Tuning a helical minibinder against a Listeria WXG100 protein

A lone tryptophan sits in a loop at one end of an otherwise helical binding site on this target, a WXG100 family type VII secretion target from Listeria. The binder is a 94-residue miniprotein that lays two helices along the site. All structures and binding effects described here are predicted by computation, and none has been measured.

Target sequence: MANRIKIHGDKLEEAISYANQLEKSIQESYQKCETFKGNLDDSKWSGAARDAFVAYFDLIYQYHQELHTTITYNGKALKALHTHIADYNDLPKVKEVRNLS

Starting binder sequence: RRDRDDDADESVKKLIKLAKELLQDVIQQFVQRRKAFDALDDIEDDDDEDSEDIKRRFRRLDEIMEAYYRAVGRLWRLFIKESRKEDRDRDDDE

Co-folded model of the target and the binder:
């Protein structure tokens, strides 16, 4: 019972670390999308194919917003659960099971 | 190097480079998401509703990322195909 709770804490720390890295990467790719859009707007590419590409590219902006919102909320949920487990580990009976400082 | 064709080539090369970098970012995002999910999957969830809820949230993130990855890949293939047509049209003299 107590060992399962400690294992959850370690795995949650790993998941939080990867979720933070993912959120940062999504922010970086969003900035690259903005740079790409600027370069595309400055290019000589024209015609119906370009207009269709721009319309699809606007969907990418929407997906980035959804991804960023989703990973941000998922990260908050992970951190809240991690805190809840840490509070459980501070209970007197759980402290008797745990060794160390 | 003073030709206008050189300027157009540099713009296309810059766009192709950025498209490749965006694709690499998407692949890395997919890997990092998989690693986060693998860490969560090792957690026993029979006894904890919050753990199950978080796993559902990450499965939903996976669905969104799959749709996003397919859209990005489709857009980059379309862009590369159209940029090659622009080069060929410039080379072909009517």
């Amino acid at each position: 019972m107590a060992n399962r709770i400690k294992i959850h804490g370690d795995k949650l720390e790993e998941a939080i670390s990867y979720a933070n890295q993912l959120e940062k990467s999504i922010q970086e790719s969003y900035q690259k999308c903005e740079t790409f859009k600027g370069n595309l707007d400055d290019s000589k590419w024209s015609g119906a194919a370009r207009d269709a590409f721009v319309a699809y590219f606007d969907l990418i902006y929407q997906y980035h917003q959804e991804l960023h919102t989703t990973i941000t909320y998922n990260g908050k949920a992970l951190k809240a659960l991690h805190t809840h487990i840490a509070d459980y580990n501070d209970l007197p009976k759980v402290k008797e099971v745990r060794n160390l400082s | 190097r003073r030709d206008r064709d050189d300027d157009a080539d540099e713009s296309v090369k810059k766009l192709i480079k950025l498209a490749k970098e965006l694709l690499q970012d998407v692949i890395q995002q997919f890997v990092q998401r998989r690693k986060a999910f693998d860490a969560l999957d090792d957690i026993e969830d029979d006894d904890d509703e919050d753990s199950e809820d978080i796993k559902r949230r990450f499965r939903r993130l996976d669905e969104i990322m799959e749709a996003y990855y397919r859209a990005v890949g489709r857009l980059w293939r379309l862009f590369i195909k159209e940029s090659r047509k622009e080069d060929r049209d410039r080379d072909d003299d009517e």

Each round makes substitutions in the baseline, the best binder so far, and is compared with it. Substituted residues always belong to the binder.

Round 1 combines E21->W and A39->Y in the first helix with F58->H in the second. E21 touches target K32, A39 lies against target E14 and A15, and F58 rests on target I71, N74 and L78. Predicted binding is weaker, and the start remains the baseline. No reliable bound structure emerges, so added bulk and a more polar ring are only suspects.

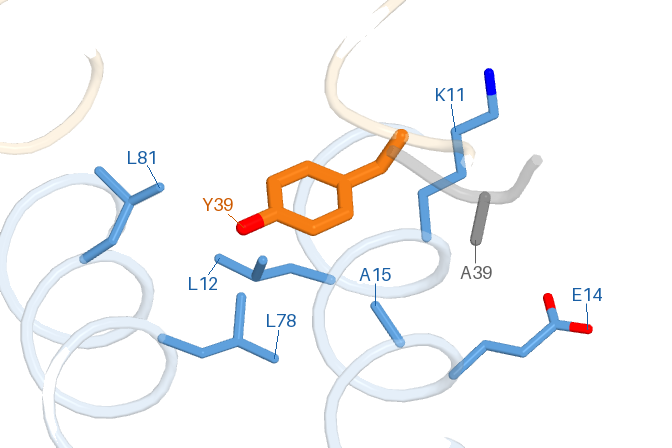
A39->Y near target K11, E14 and A15, with the old side chain in gray, the new one in orange and target residues in blue. Dashes in these pictures mark polar contacts in a single prediction; some don't hold up in repeat predictions, and the text doesn't count them.

Round 2 pairs L22->W with F58->I. The binder's L22 sits against target S29, K32 and C33, while F58 has the same partners as before. The pair comes out behind in the prediction. Again the placement is too uncertain to interpret, though tryptophan may be too large for the leucine's space.

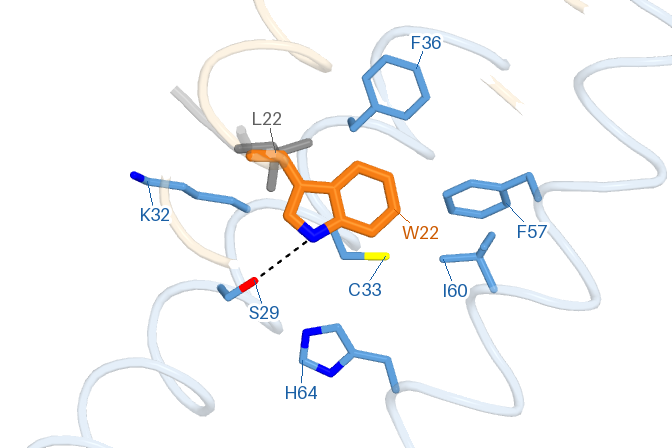
L22->W near target S29, K32, C33 and F36.

Round 3 makes one substitution, I64->M, where the second helix touches target L67. Predicted affinity increases greatly, and this design becomes the baseline. Methionine keeps L67, adds target Y63, E66 and T70, and has a backbone hydrogen bond with Y63. Its longer, flexible side chain probably spreads over surface that branched isoleucine cannot reach.

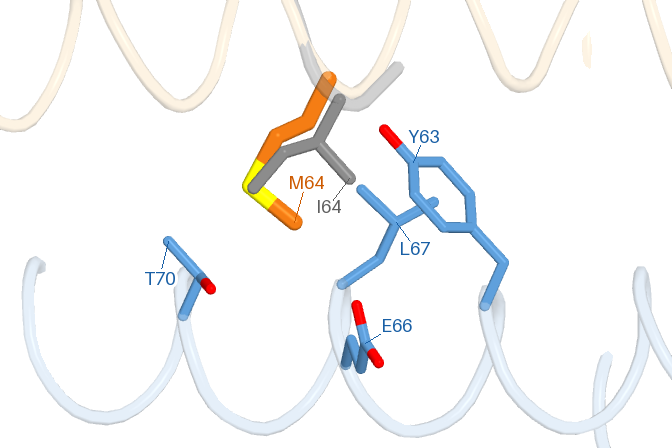
I64->M with target Y63, E66, L67 and T70.

Round 4 tries Q29->L in the first helix. The glutamine lies against target L22, S25 and I26 and hydrogen-bonds to target S25 and S29. The substitution is predicted to be damaging and is dropped. Leucine keeps the packing but cannot make those hydrogen bonds, which suggests that the serines need a polar partner.

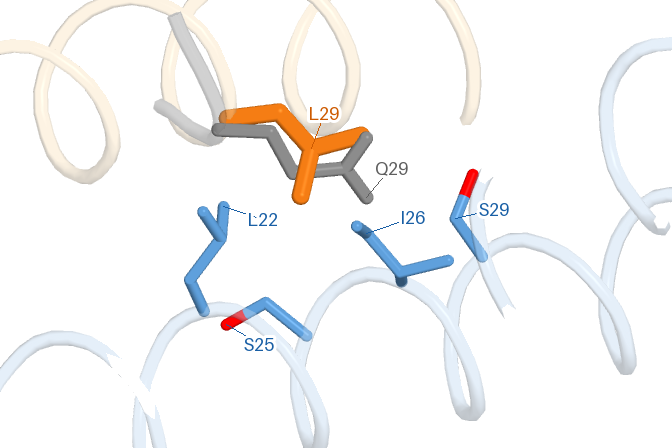
Q29->L with target L22, S25, I26 and S29.

Round 5 tests D7->E near the binder's N-terminus, where the aspartate has no consistent partner. It is predicted to be tolerated, and the baseline stays. Glutamate finds no partner either, so little seems to change beyond side-chain length.

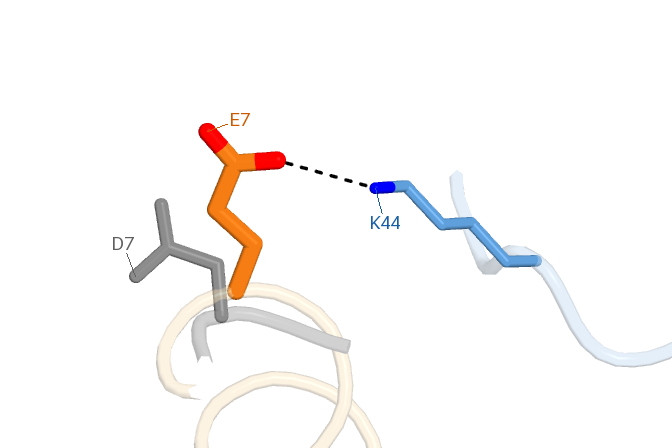
D7->E near target K44.

Round 6 joins E21->K to L22->M. E21 only grazes target K32, and binder L22 contacts target S29, K32 and C33. Predicted affinity decreases, so neither is kept. Lysine makes no lasting contact, while methionine trades S29 and K32 for target F36. That shift could be responsible, as could a positive charge near K32.

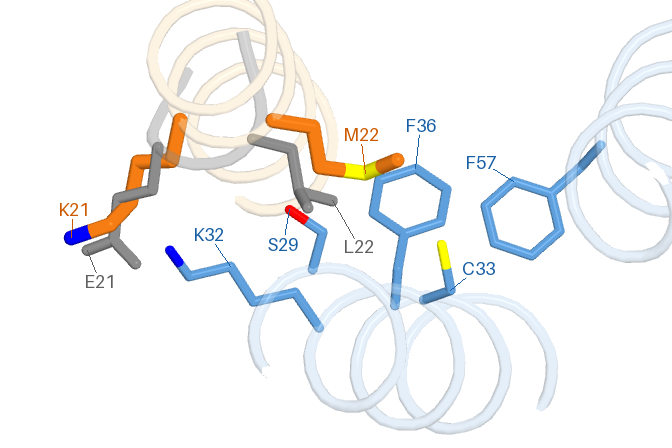
L22->M and E21->K near target S29, K32, C33 and F36.

Round 7 introduces L75->F in the second helix, where leucine meets target F53, Y56, F57 and I60. The variant falls behind in the prediction and is set aside. Phenylalanine keeps those partners and adds target F36, but contacts elsewhere slip, including binder M64 with target Y63. In this baseline, the ring may be accommodated at other residues' expense.

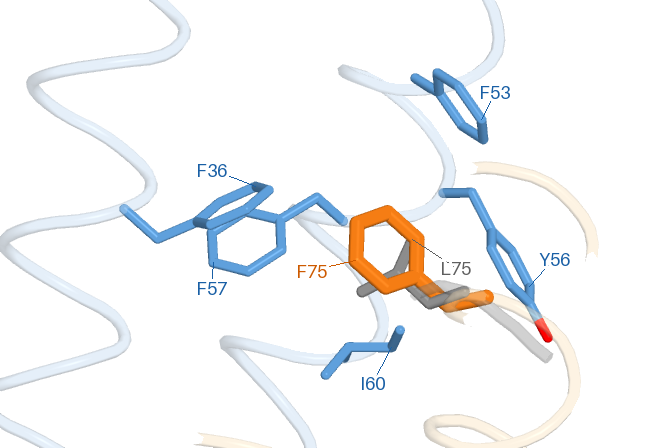
L75->F among target F36, F53, Y56, F57 and I60.

Round 8 combines F30->V, at a position with no regular target contact, and A71->K, where alanine touches target I60. Predicted binding weakens, leaving the baseline unchanged. Valine remains out of contact, and lysine keeps I60 and adds target Y63. Binder L40 loses target L78, but the contacts offer no clear explanation.

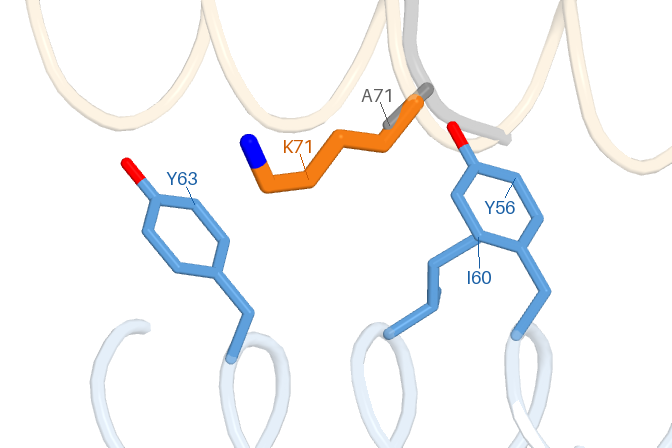
A71->K near target Y56, I60 and Y63.

Round 9 makes Y68->N, L75->F and F79->M in the second helix. Y68 touches target I60, Y63 and L67 and hydrogen-bonds to target H64. L75 occupies its aromatic patch, and F79 meets target F36, W45 and F53. Predicted affinity is about the same, and the set is not adopted. Asparagine keeps the hydrogen bond but loses I60, F75 picks up F36 while losing F53, and M79 holds only F53. A smaller residue at 79 may make room for the ring at 75, though this is not tested separately.

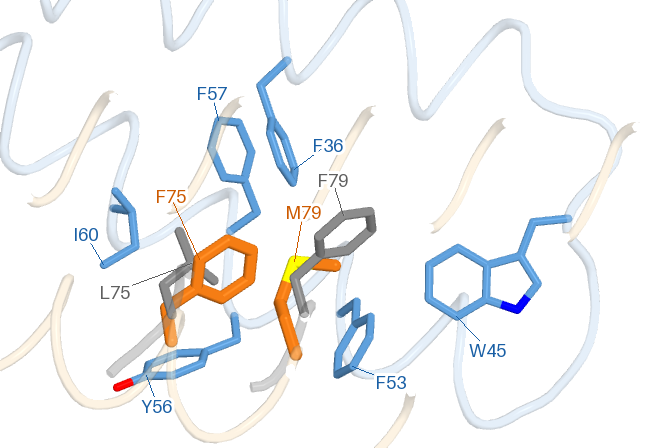
L75->F and F79->M among target F36, W45, F53, Y56 and F57.

Round 10 pairs A36->V with A71->R. A36, in the first helix, only brushes target A15, Y18 and A19, and A71 touches target I60. The pair is predicted to be advantageous and enters the baseline. Valine settles against Y18 and A19, whereas arginine has no consistent contact in this model. Filling a small hydrophobic gap is a plausible reason, but neither substitution is tried alone.

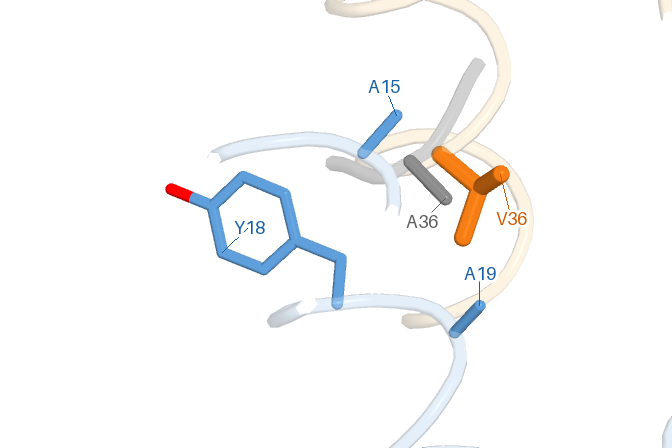
A36->V with target A15, Y18 and A19.

Round 11 brings together D50->E, I54->V and Y68->N. D50 scarcely reaches target L81, I54 lies on target A77, L78 and L81, and Y68 now touches target Y63 and L67. The set is predicted to be neutral, so the baseline stands. Glutamate packs against L81 and hydrogen-bonds to target H84, while valine and asparagine keep their predecessors' partners. The smaller side chains may offset any gain from the longer acid.

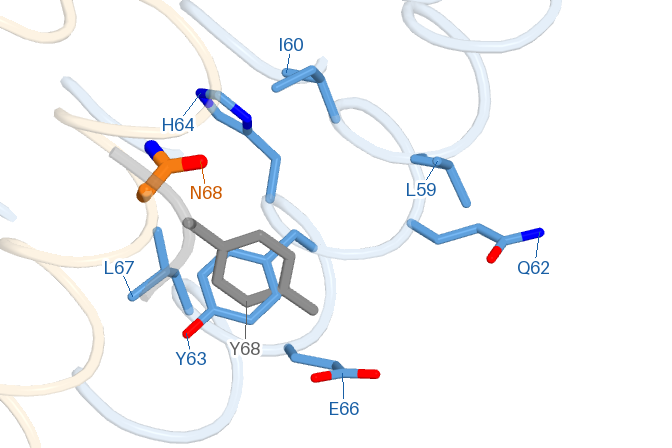
Y68->N near target I60, Y63, H64 and L67.

Round 12 tests A39->R with W76->F. A39 rests on target E14 and A15, and W76 has no stable partner. Predicted binding hardly changes, and neither is carried forward. Arginine forms a salt bridge with E14, and phenylalanine meets target F36, F53 and F57. Extra contacts need not pay off, perhaps because an exposed salt bridge competes with water.

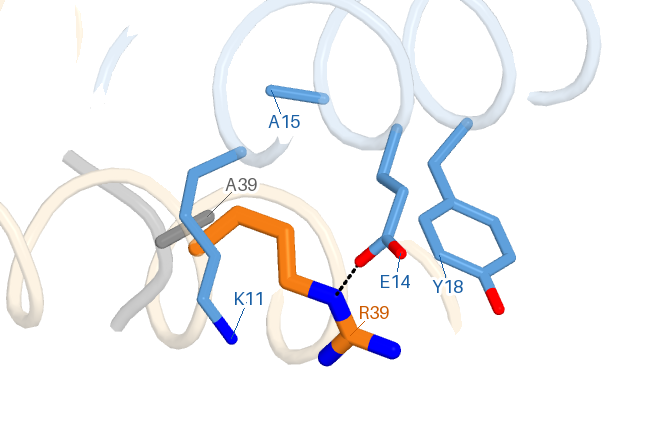
A39->R near target K11, E14, A15 and Y18.

Round 13 makes F58->S alone, replacing the ring that lies on target I71, N74 and L78. Predicted binding is far weaker, and the baseline keeps its phenylalanine. Serine barely reaches N74, and neighboring binder R57 loses its backbone hydrogen bond with that residue. A hydrophobic hollow is probably left empty. The setbacks in rounds containing histidine or isoleucine here are also consistent with a preference for phenylalanine.

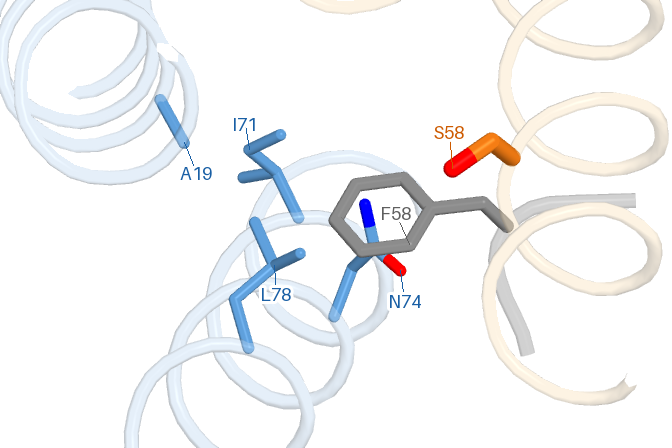
F58->S with target A19, I71, N74 and L78.

Round 14 combines S11->D, D50->E and L75->F. S11 grazes target S43, D50 grazes target L81, and L75 in this baseline touches only target Y56. The trio comes out ahead in the prediction and forms the new baseline. Aspartate packs against S43 and hydrogen-bonds to the backbone of target K44. Glutamate hydrogen-bonds to target H84 and the L81 backbone, and phenylalanine spans target F53, Y56, F57 and I60. Polar anchors at both ends may help, and the ring now restores contacts that leucine still had in round 7. The credit cannot be divided.

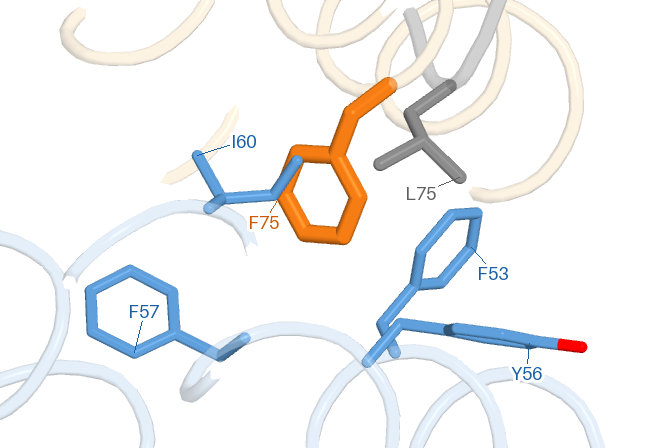
L75->F with target F53, Y56, F57 and I60, the old binder overlaid on the new pose.

Round 15 returns to D7->E, with the aspartate now forming a salt bridge to target K44. The substitution is again predicted to be tolerated, without displacing the baseline. Glutamate touches K44 but loses the salt bridge, suggesting that this pairing contributes little.

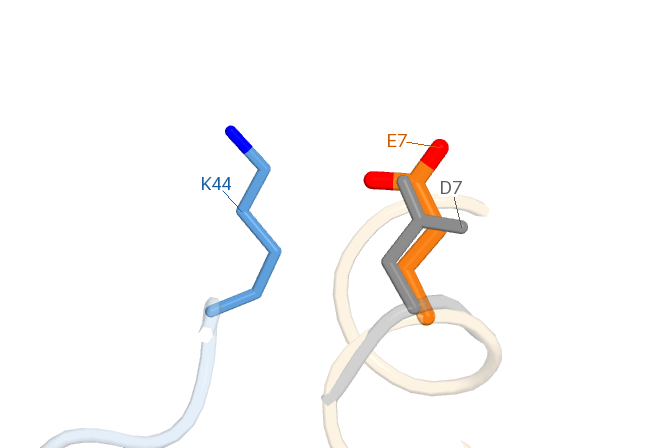
D7->E beside target K44.

Round 16 makes D9->L and Q32->L in the first helix. D9 has no regular partner, while Q32 packs against and hydrogen-bonds to target Q21. Predicted affinity drops, and both are discarded. L9 stays out of contact, and L32 touches target Q21 and L22 without the hydrogen bond. That loss is a likely cause, although an effect of D9->L cannot be excluded.

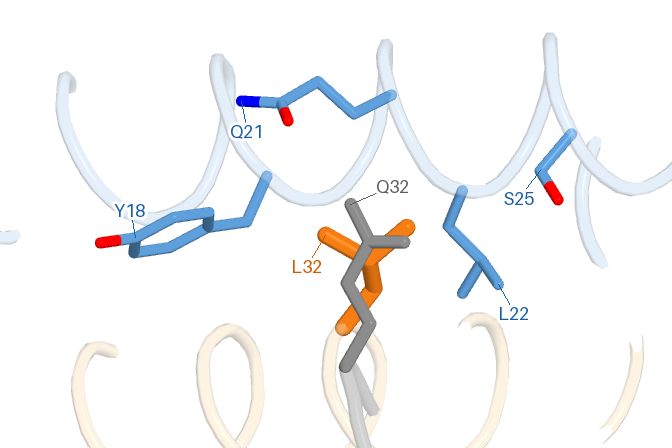
Q32->L near target Y18, Q21, L22 and S25.

The best design overall is the round 14 baseline, carrying S11->D, A36->V, D50->E, I64->M, A71->R and L75->F. It comes out far ahead of the start in the prediction, with a confidently modelled interface in which R71 now hydrogen-bonds to target Y63.

Final binder sequence: RRDRDDDADEDVKKLIKLAKELLQDVIQQFVQRRKVFDALDDIEDDDDEESEDIKRRFRRLDEMMEAYYRRVGRFWRLFIKESRKEDRDRDDDE

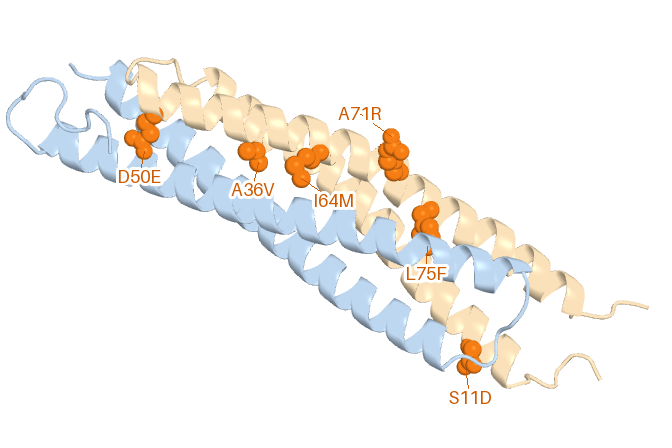
The final complex, with the target in pale blue, the binder in pale orange and side chains that differ from the start as orange spheres.

For this target, the predictions favor hydrophobic packing interrupted by well-placed polar partners. The clearest preferences are for phenylalanine at binder position 58, against target N74 and L78, methionine at 64, across target E66, L67 and T70, and glutamine at 29, facing target S25 and S29. Evidence from combined substitutions also supports keeping binder L22 and Q32, placing valine at 36 against target Y18, and using acids at 11 and 50 to reach the target's K44 backbone and H84. The aromatic patch around target F53 accepts phenylalanine at 75, but only some combinations benefit.

The predictions argue against shrinking binder F58, replacing hydrogen-bonding glutamines with leucine and, less certainly, introducing tryptophan at 21 or 22. They also caution against judging a side chain by its new contacts alone, since these can come with no predicted gain.